# Minibinder variants against the ferric uptake regulation protein

The target was the bacterial ferric uptake regulation protein.

Target sequence: MTDPLIEQLEQNGLKPSYQRVRILGYLLEDESHSTAEDVYQALKQEIPTLALATVYNTLNAFAEKGIIRTLATGRFGTRYDFASDPHAHFICTECRRIYDFHPTFSCDTPELDGFLVQSEDIVLKGICKDCLSK

Starting binder, 94 residues: SSSSIKALATEVEFNGKKYSALALMKPKEDPRTGEYYFRIALLIKADDAPNDDDNWIVRPPRIPFSKIGGDPNNDKAIKKEIKKLAKKVLKEVQ

A model of the two together, with the target as the first chain:
């Protein structure tokens, strides 16, 4: 019993899938916008049987359940972000870096009276400050 | 490797049924306010349900440190907040 999370699960009689818990742990730690490959590379040394397909399917299931968000970055793959923070993302079209920001505007508008908003994704695309200063 | 992720489990009763709730929690600082909170993966399963992925409800709540007296080691206060969050989730999925 070398994994503290597994020890705590076992001590409390809760047995969710080991690989699912380890992927959740990675996402809880993550401050970057990881791809499925990033998650796989981070975890494969500790979980030798982990397959990239398992990581991808687990992340998709988590996105369906709303614990993570998917971020499209074109041909460089889907990136994932923990959903609890109300974040907006700026994607640089030159360097493809993703920046988090906190918008000062609200989508609280009379056009949506009587609607139930279930989620909000804000994405700005442009050229970041670092790329503009080249 | 030593993990900074804190795990706490508690039992929750909702509408006469028993559930197990596991919170996997990472301390974070809100960069706008400087306030600390737990980023949480909250896992909930009815005690009488089979242990497979379809029977686990998973949600990403937060617990601000202000709700636990500013002490990330106050397990009693944290479990109280976990129970409250789990009941809210169970109410929403009914």
């Amino acid at each position: 019993m070398t994994d503290p999370l597994i020890e705590q699960l076992e001590q409390n009689g809760l047995k969710p899938s080991y690989q699912r818990v380890r992927i959740l742990g990675y996402l809880l730690e993550d401050e970057s916008h990881s791809t499925a490959e990033d998650v796989y590379q981070a975890l494969k040394q500790e979980i030798p049987t982990l397959a990239l397909a398992t990581v991808y399917n687990t992340l998709n299931a988590f996105a369906e359940k709303g614990i993570i968000r998917t971020l499209a970055t074109g041909r460089f793959g889907t990136r994932y972000d923990f959903a609890s923070d109300p974040h907006a993302h700026f994607i640089c079209t030159e360097c493809r870096r993703i920046y988090d920001f906190h918008p000062t505007f609200s989508c609280d508008t009379p056009e949506l009276d009587g609607f139930l908003v279930q989620s909000e994704d804000i994405v700005l695309k442009g050229i970041c400050k670092d790329c503009l200063s080249k | 490797s030593s993990s900074s992720i804190k795990a706490l489990a508690t039992e929750v009763e909702f509408n006469g049924k028993k559930y197990s709730a596991l919170a996997l929690m990472k301390p974070k600082e809100d960069p706008r306010t400087g306030e600390y909170y737990f980023r949480i993966a909250l896992l909930i399963k009815a005690d009488d349900a089979p242990n497979d992925d379809d029977n686990w409800i998973v949600r990403p709540p937060r617990i601000p440190f202000s709700k636990i007296g500013g002490d990330p080691n106050n397990d009693k206060a944290i479990k109280k907040e976990i129970k409250k969050l789990a009941k809210k989730v169970l109410k929403e999925v009914q």

All structures and outcomes here were computed, and none was measured in an experiment.

## R39K/V58F/R62N

Binder R39 hydrogen-bonded to the backbone of target L28 and D30, lay against L28 and F82, and formed a salt bridge with D85. On the neighboring strand, V58 touched target I67, while R62 met S84 and also paired with D85.

The variant was predicted to bind worse than the starting design. F58 added contact with target F82, but K39 made only packing contacts and N62 offered D85 a neutral hydrogen bond. Losing both salt bridges probably outweighed the gain.

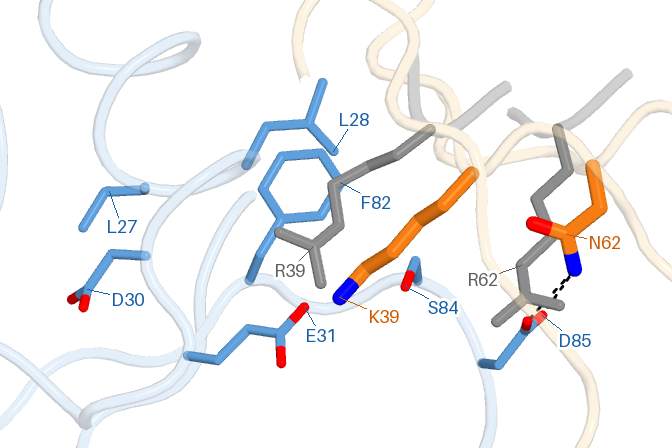
R39K and R62N near target L28, F82 and D85, with old side chains in gray, new ones in orange and target residues in blue. Throughout, dashed lines are the polar contacts of just the one model drawn; the discussion ignores those that don't recur across predictions.

## Y37Q/D53S

Binder Y37, on a strand, grazed target D85, and loop residue D53 formed a salt bridge with target R20.

This pair was inferior by the score. Q37 found no lasting contact, and S53 stayed beside R20 without a charge to offer it. Binder R39 also lost its bridge to D85, so weaker charge pairing was a plausible cause.

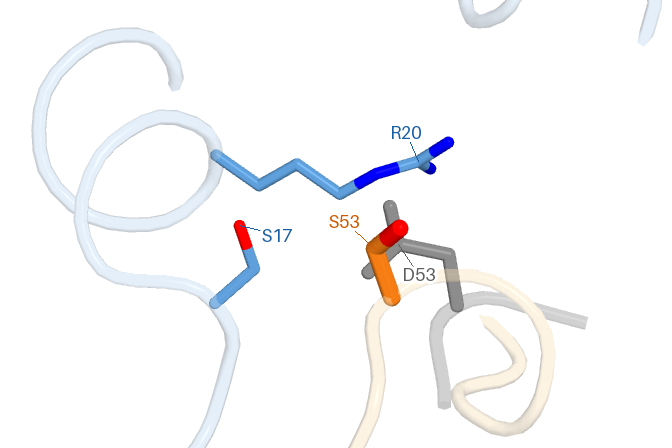
D53S beside target S17 and R20.

## R39W/N51Q

These swaps replaced binder R39, the partner of target D85, and loop residue N51, which hydrogen-bonded to the backbone of target K15.

Predicted binding was far worse, and the binder could not be placed reliably. Tryptophan cannot reproduce arginine's charged, branched tip, though the longer Q51 may also have contributed.

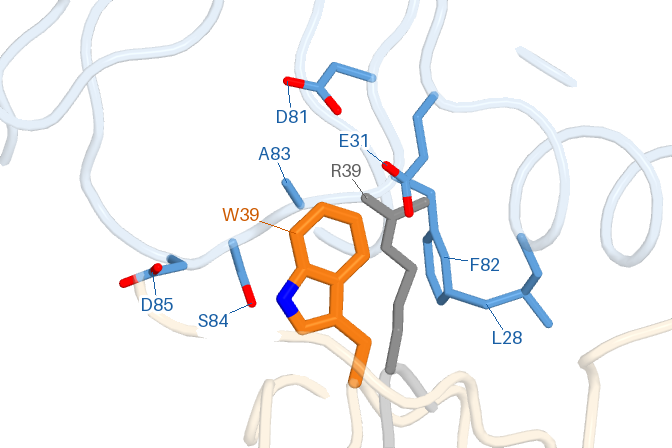
R39W near target L28, F82 and D85.

## I5L/R32H/R39M

Binder loop residue I5 rested on target L5, G25, L28 and E29. R32, in another loop, touched target H102, and R39 held its hydrogen bonds and salt bridge.

The variant scored as inferior to the starting design. The new leucine lost target L5, while H32 gained a hydrogen bond to the H102 backbone. M39 still lay against target L28 and F82 but made no polar contacts, suggesting that hydrophobic packing alone was insufficient there.

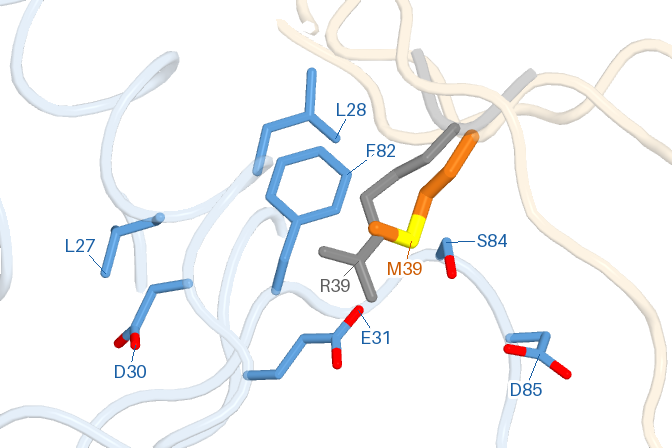
R39M among target L28, D30, F82 and D85.

## R32S/R39F/P61N

Binder R32 touched target H102, R39 linked the target backbone at L28 and D30 with D85, and strand residue P61 brushed target S84.

The variant was predicted to bind far worse, with no dependable arrangement of the complex. As with tryptophan, a rigid ring at binder position 39 may have suited the site poorly, but the swaps could not be separated.

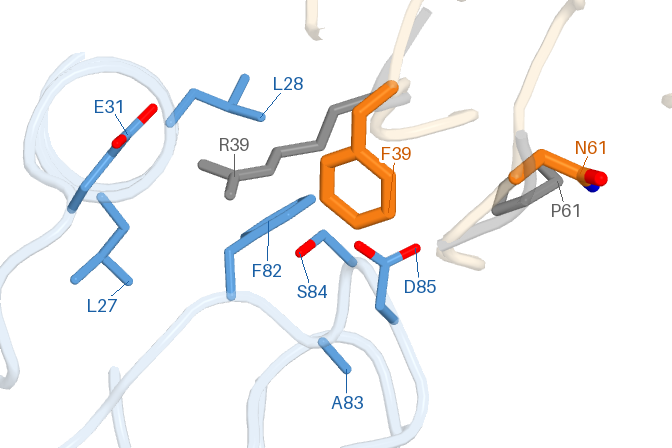
R39F and P61N near target F82, S84 and D85.

## I40F/A41Y

On the binder's third strand, I40 only skimmed target L28 and F82, while A41 sat against target L24 and L28.

Together the swaps were inferior by the score. F40 remained marginal, although Y41 reached further to target L27, I67 and F82. Burying a hydroxyl among these hydrophobic residues may have been costly, or F40 may have disturbed the binder's fold.

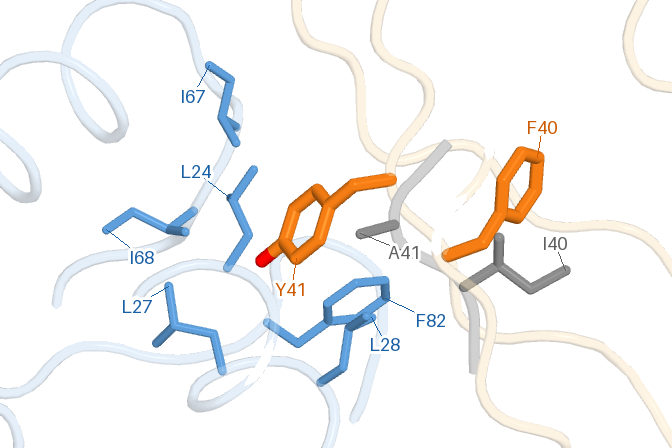
A41Y and I40F by target L24, L28, I67 and F82.

## L22P/D53N/V58I

Binder strand residue L22 covered target L9 and L14, D53 paired with R20, and V58 touched I67.

Binding was predicted to be far worse, and no trustworthy pose emerged. Proline lacks the backbone NH used in sheet hydrogen bonds, so P22 may have disrupted the strand. N53 also removed a charge complementary to target R20.

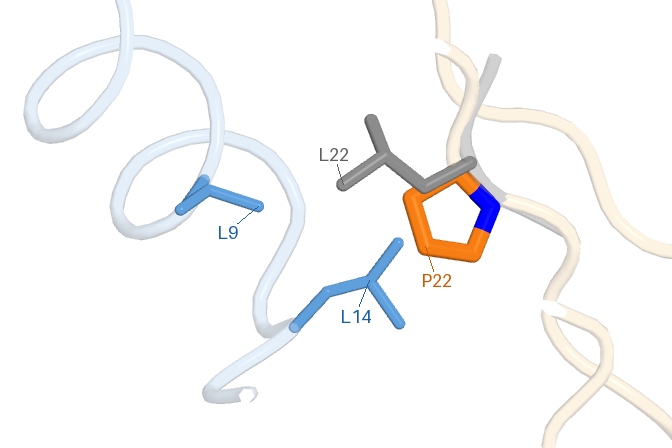
L22P near target L9 and L14, with the variant overlaid on the earlier design's pose.

## A9L/R32Y

Binder A9, on the first strand, touched target N12, and R32 touched H102.

The score was essentially unchanged, so the starting sequence remained the working design. L9 of the binder kept the N12 contact. Y32 spread across target D100, F101 and H102 and hydrogen-bonded to the backbone of the first two, without evident benefit.

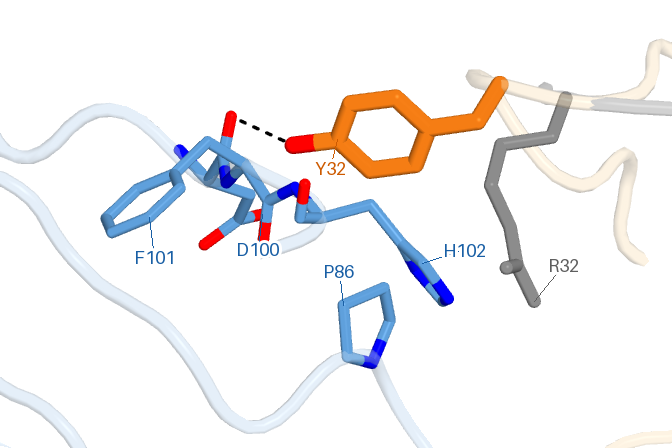
R32Y beside target D100, F101 and H102.

## A7R/A41Y/N51I

Binder strand residue A7 lay against target Q8, A41 against L24 and L28, and N51 hydrogen-bonded to the K15 backbone.

The combination was predicted to bind worse. Y41 again extended to target I67 and F82, but R7 made no persistent contact and I51 only grazed G13 and L14. The lost Q8 contact and K15 hydrogen bond could explain the decline, as could the tyrosine's hydroxyl.

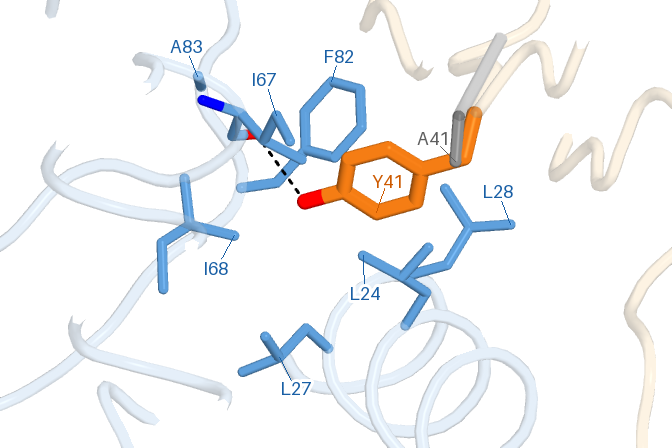
A41Y among target L24, L28, I67 and F82.

## A7V/L24M/A41F

Binder A7 touched target Q8. On the central strands, binder L24 met target L24, and A41 met target L24 and L28.

This variant was predicted to bind better and became the working design. V7 added a backbone hydrogen bond to target Q8, and M24 extended to L5 and V21. F41 spanned target L24, L27, L28, I67, I68 and F82 without tyrosine's hydroxyl. Fuller coverage of the hydrophobic surface probably helped, though no swap was tested alone.

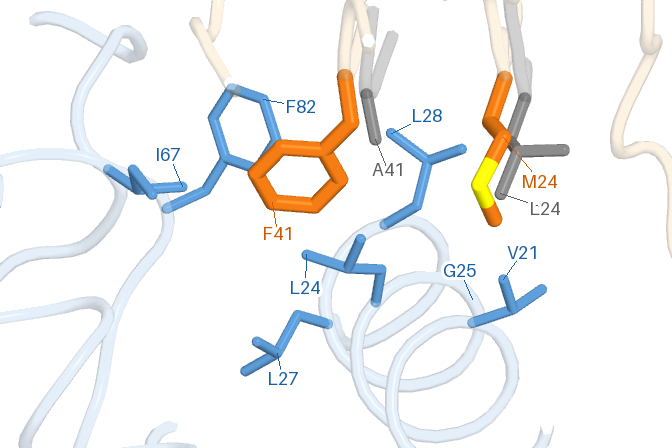
A41F and L24M against target V21, L24, L28, I67 and F82.

## L22I/F41A

In the new working design, binder L22 touched target L9, L14 and P16, and F41 covered the patch around L28 and F82.

Predicted binding stayed about level, and neither swap was kept. A41 touched only target L24, while I22 contacted N12 and L14. Either the phenylalanine mattered less than its contacts implied, or I22 and a new contact between binder M24 and target L9 compensated.

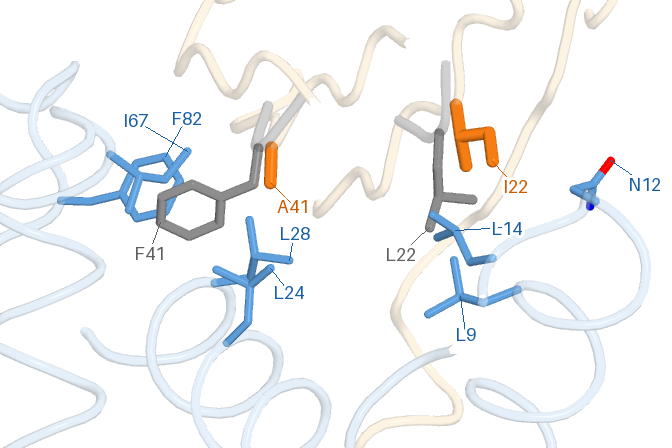
F41A and L22I near target N12, L14, L24 and F82.

## I5V/S20N/R62Q

Binder I5 lay on target G25, L28 and E29 and made a backbone hydrogen bond to Q8. Strand residue S20 touched target L14, and R62 engaged the S84 backbone, D85 and P86.

The variant scored about the same as the working design and was not adopted. V5 retained target L28 and E29, N20 retained L14, and Q62 made only slight contact. The salt bridge from binder position 62 therefore seemed dispensable here, with R39 still present.

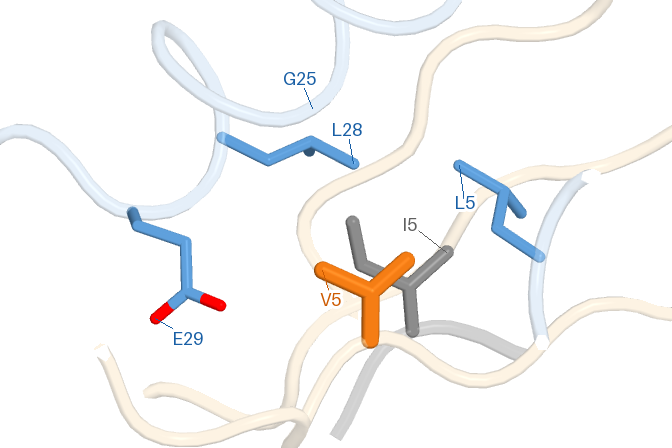
I5V near target L5, G25, L28 and E29.

## R32K/R39K/W56Y

Binder R32 touched target H102 and hydrogen-bonded to the P103 backbone. R39 bonded to the L28 backbone and D85, and loop residue W56 covered target L14 and P16.

By the score, this variant was inferior. Both lysines kept packing contacts but lost the polar ones, and Y56 shifted to target K15 and P16. Positive charge alone again failed to reproduce R39's bonds, probably because they needed arginine's reach and multiple donors.

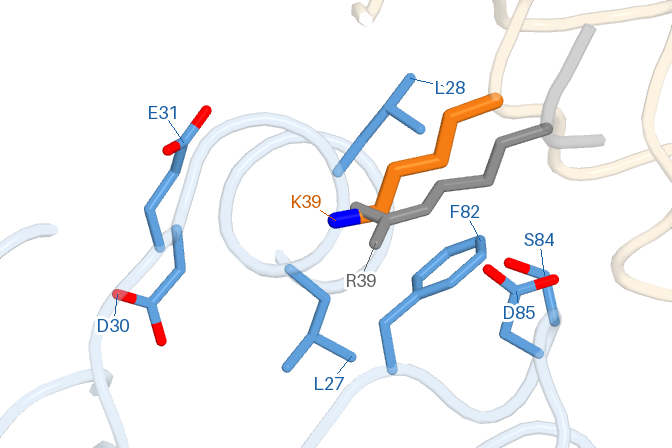
R39K near target L28, F82 and D85.

## L43I/P61G

Binder L43, on the third strand, packed against target P16 and L24. P61, on the fourth, barely reached target S84.

The pair was superior by the score, and both swaps entered the working design. I43 only grazed target L9 and L14, while G61 formed a backbone hydrogen bond with S84. Replacing proline frees a backbone NH, which may explain that bond, and isoleucine tends to suit strands. Either could have driven the gain.

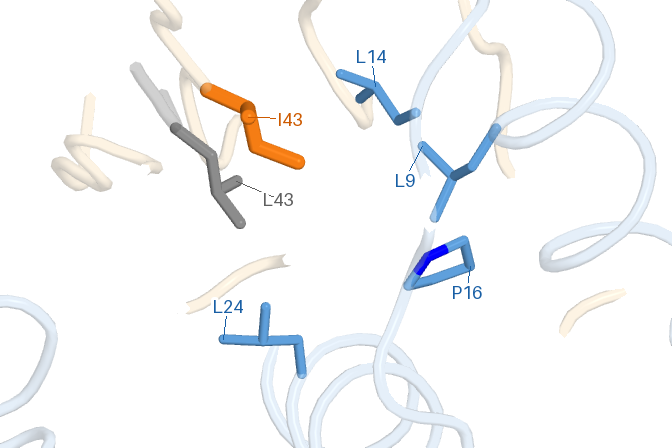
L43I near target L9, L14, P16 and L24.

## V7K/D30K

Binder V7 rested on target Q8, while binder D30, on the second strand, had no stable target contact.

The variant was predicted to bind far worse. K7 touched target L5 and Q8, and K30 remained unengaged. Elsewhere, binder R39 lost its bridge to D85 and N51 its backbone bond with K15. The added positive charge may have shifted the binder, since local contacts did not explain so large a drop.

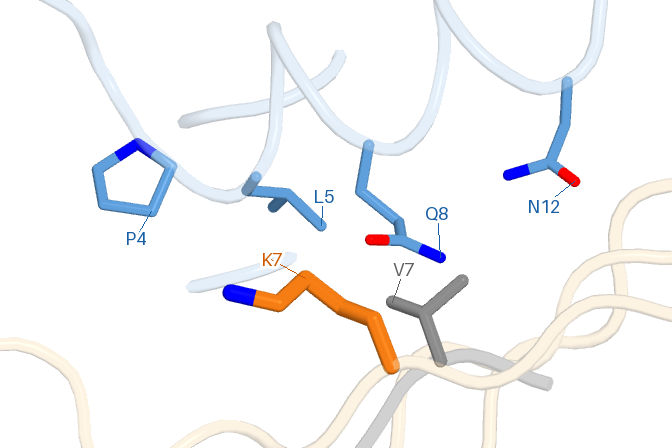
V7K beside target L5, Q8 and N12.

## S1E/A9E/I40V

Binder A9 touched target N12. Terminal S1 brushed target E29, and I40 skimmed L28 and F82.

A worse binding prediction followed. E1 lost touch with the target, E9 only grazed N12, and V40 stayed peripheral. The new glutamates may have been unfavorable near an acidic target, but the contacts gave no clear explanation.

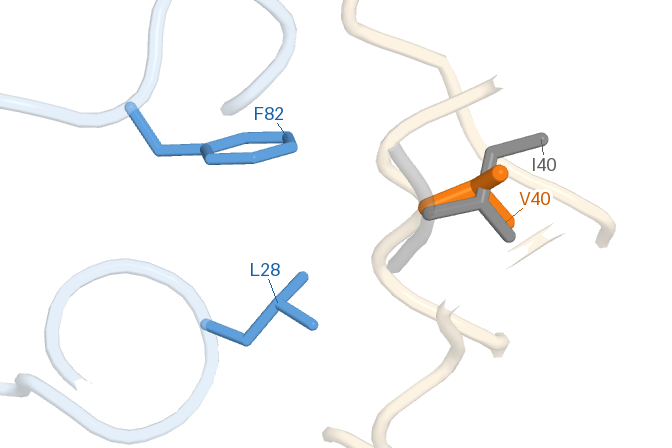
I40V near target L28 and F82.

## S1A/I43Y/V58E

Binder S1 and I43 lightly touched target E29 and L9/L14, respectively, and V58 packed against target I67.

The result was far inferior by the score, and the binder's placement was uncertain. E58 may have put a charge against hydrophobic I67, and Y43 may have crowded the interface.

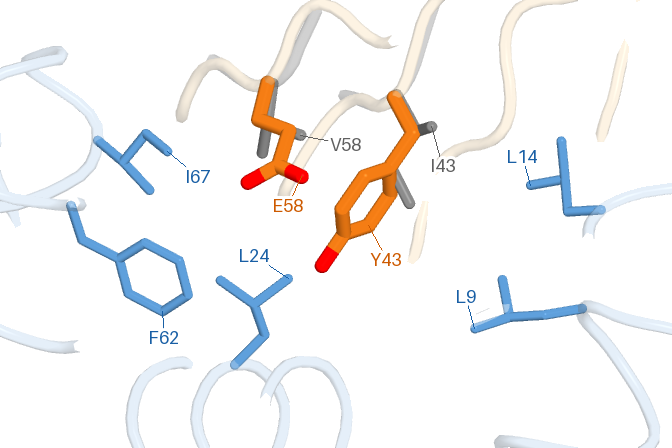
V58E and I43Y near target L9, L14, L24 and I67, with the variant overlaid on the earlier design's pose.

## R39M/I43G/R59Y

Binder R39 bonded to the target backbone at L28 and D30 and to D85. I43 grazed target L9 and L14, and strand residue R59 brushed K65.

This variant was predicted to bind far worse. M39 touched only target F82, and neither G43 nor Y59 held a contact. Losing arginine's bonds probably hurt, and glycine may have loosened the same strand.

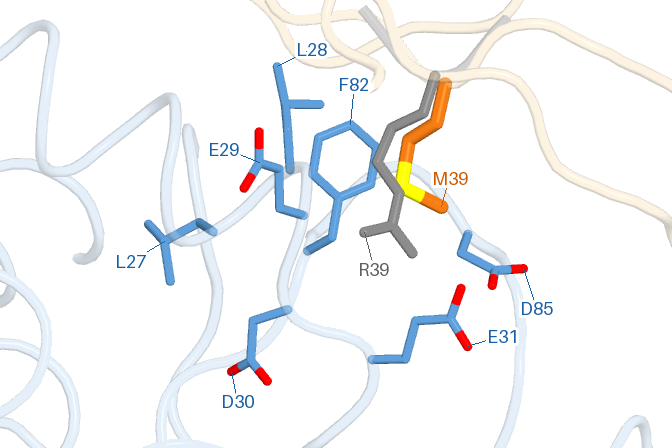
R39M near target L28, D30, F82 and D85.

## The final design and what the target favored

The best design carried A7V/L24M/A41F/L43I/P61G. It was predicted to bind far better than the start, with a confidently modelled interface.

Final sequence: SSSSIKVLATEVEFNGKKYSALAMMKPKEDPRTGEYYFRIFLIIKADDAPNDDDNWIVRPGRIPFSKIGGDPNNDKAIKKEIKKLAKKVLKEVQ

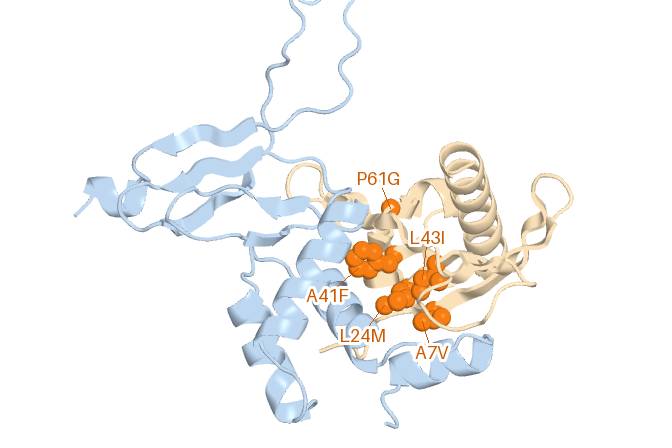
The final complex, with the target in pale blue, the binder in pale orange and side chains changed from the start as orange spheres.

The predictions favored a hydrophobic binder sheet bordered by polar contacts. Binder M24, F41 and V58 covered target L5, L24, L28, I67 and F82, although alanine at 41 was tolerated alongside I22. V7 suited target Q8, and L22 and W56 covered the region around L9, L14 and P16.

Arginine at binder position 39 was the most consistent preference, linking the target backbone to D85. Every variant replacing it fared worse, though each carried other swaps. The predictions also favored keeping D53 opposite target R20 and N51 near K15, and taking G61 together with I43. Binder positions 32 and 62 appeared more tolerant.

Swaps to avoid, with the caution that all were tested in combination, included proline at binder position 22, tyrosine at 41, tyrosine or glycine at 43, a positive charge at 7, and glutamate at 9 or 58.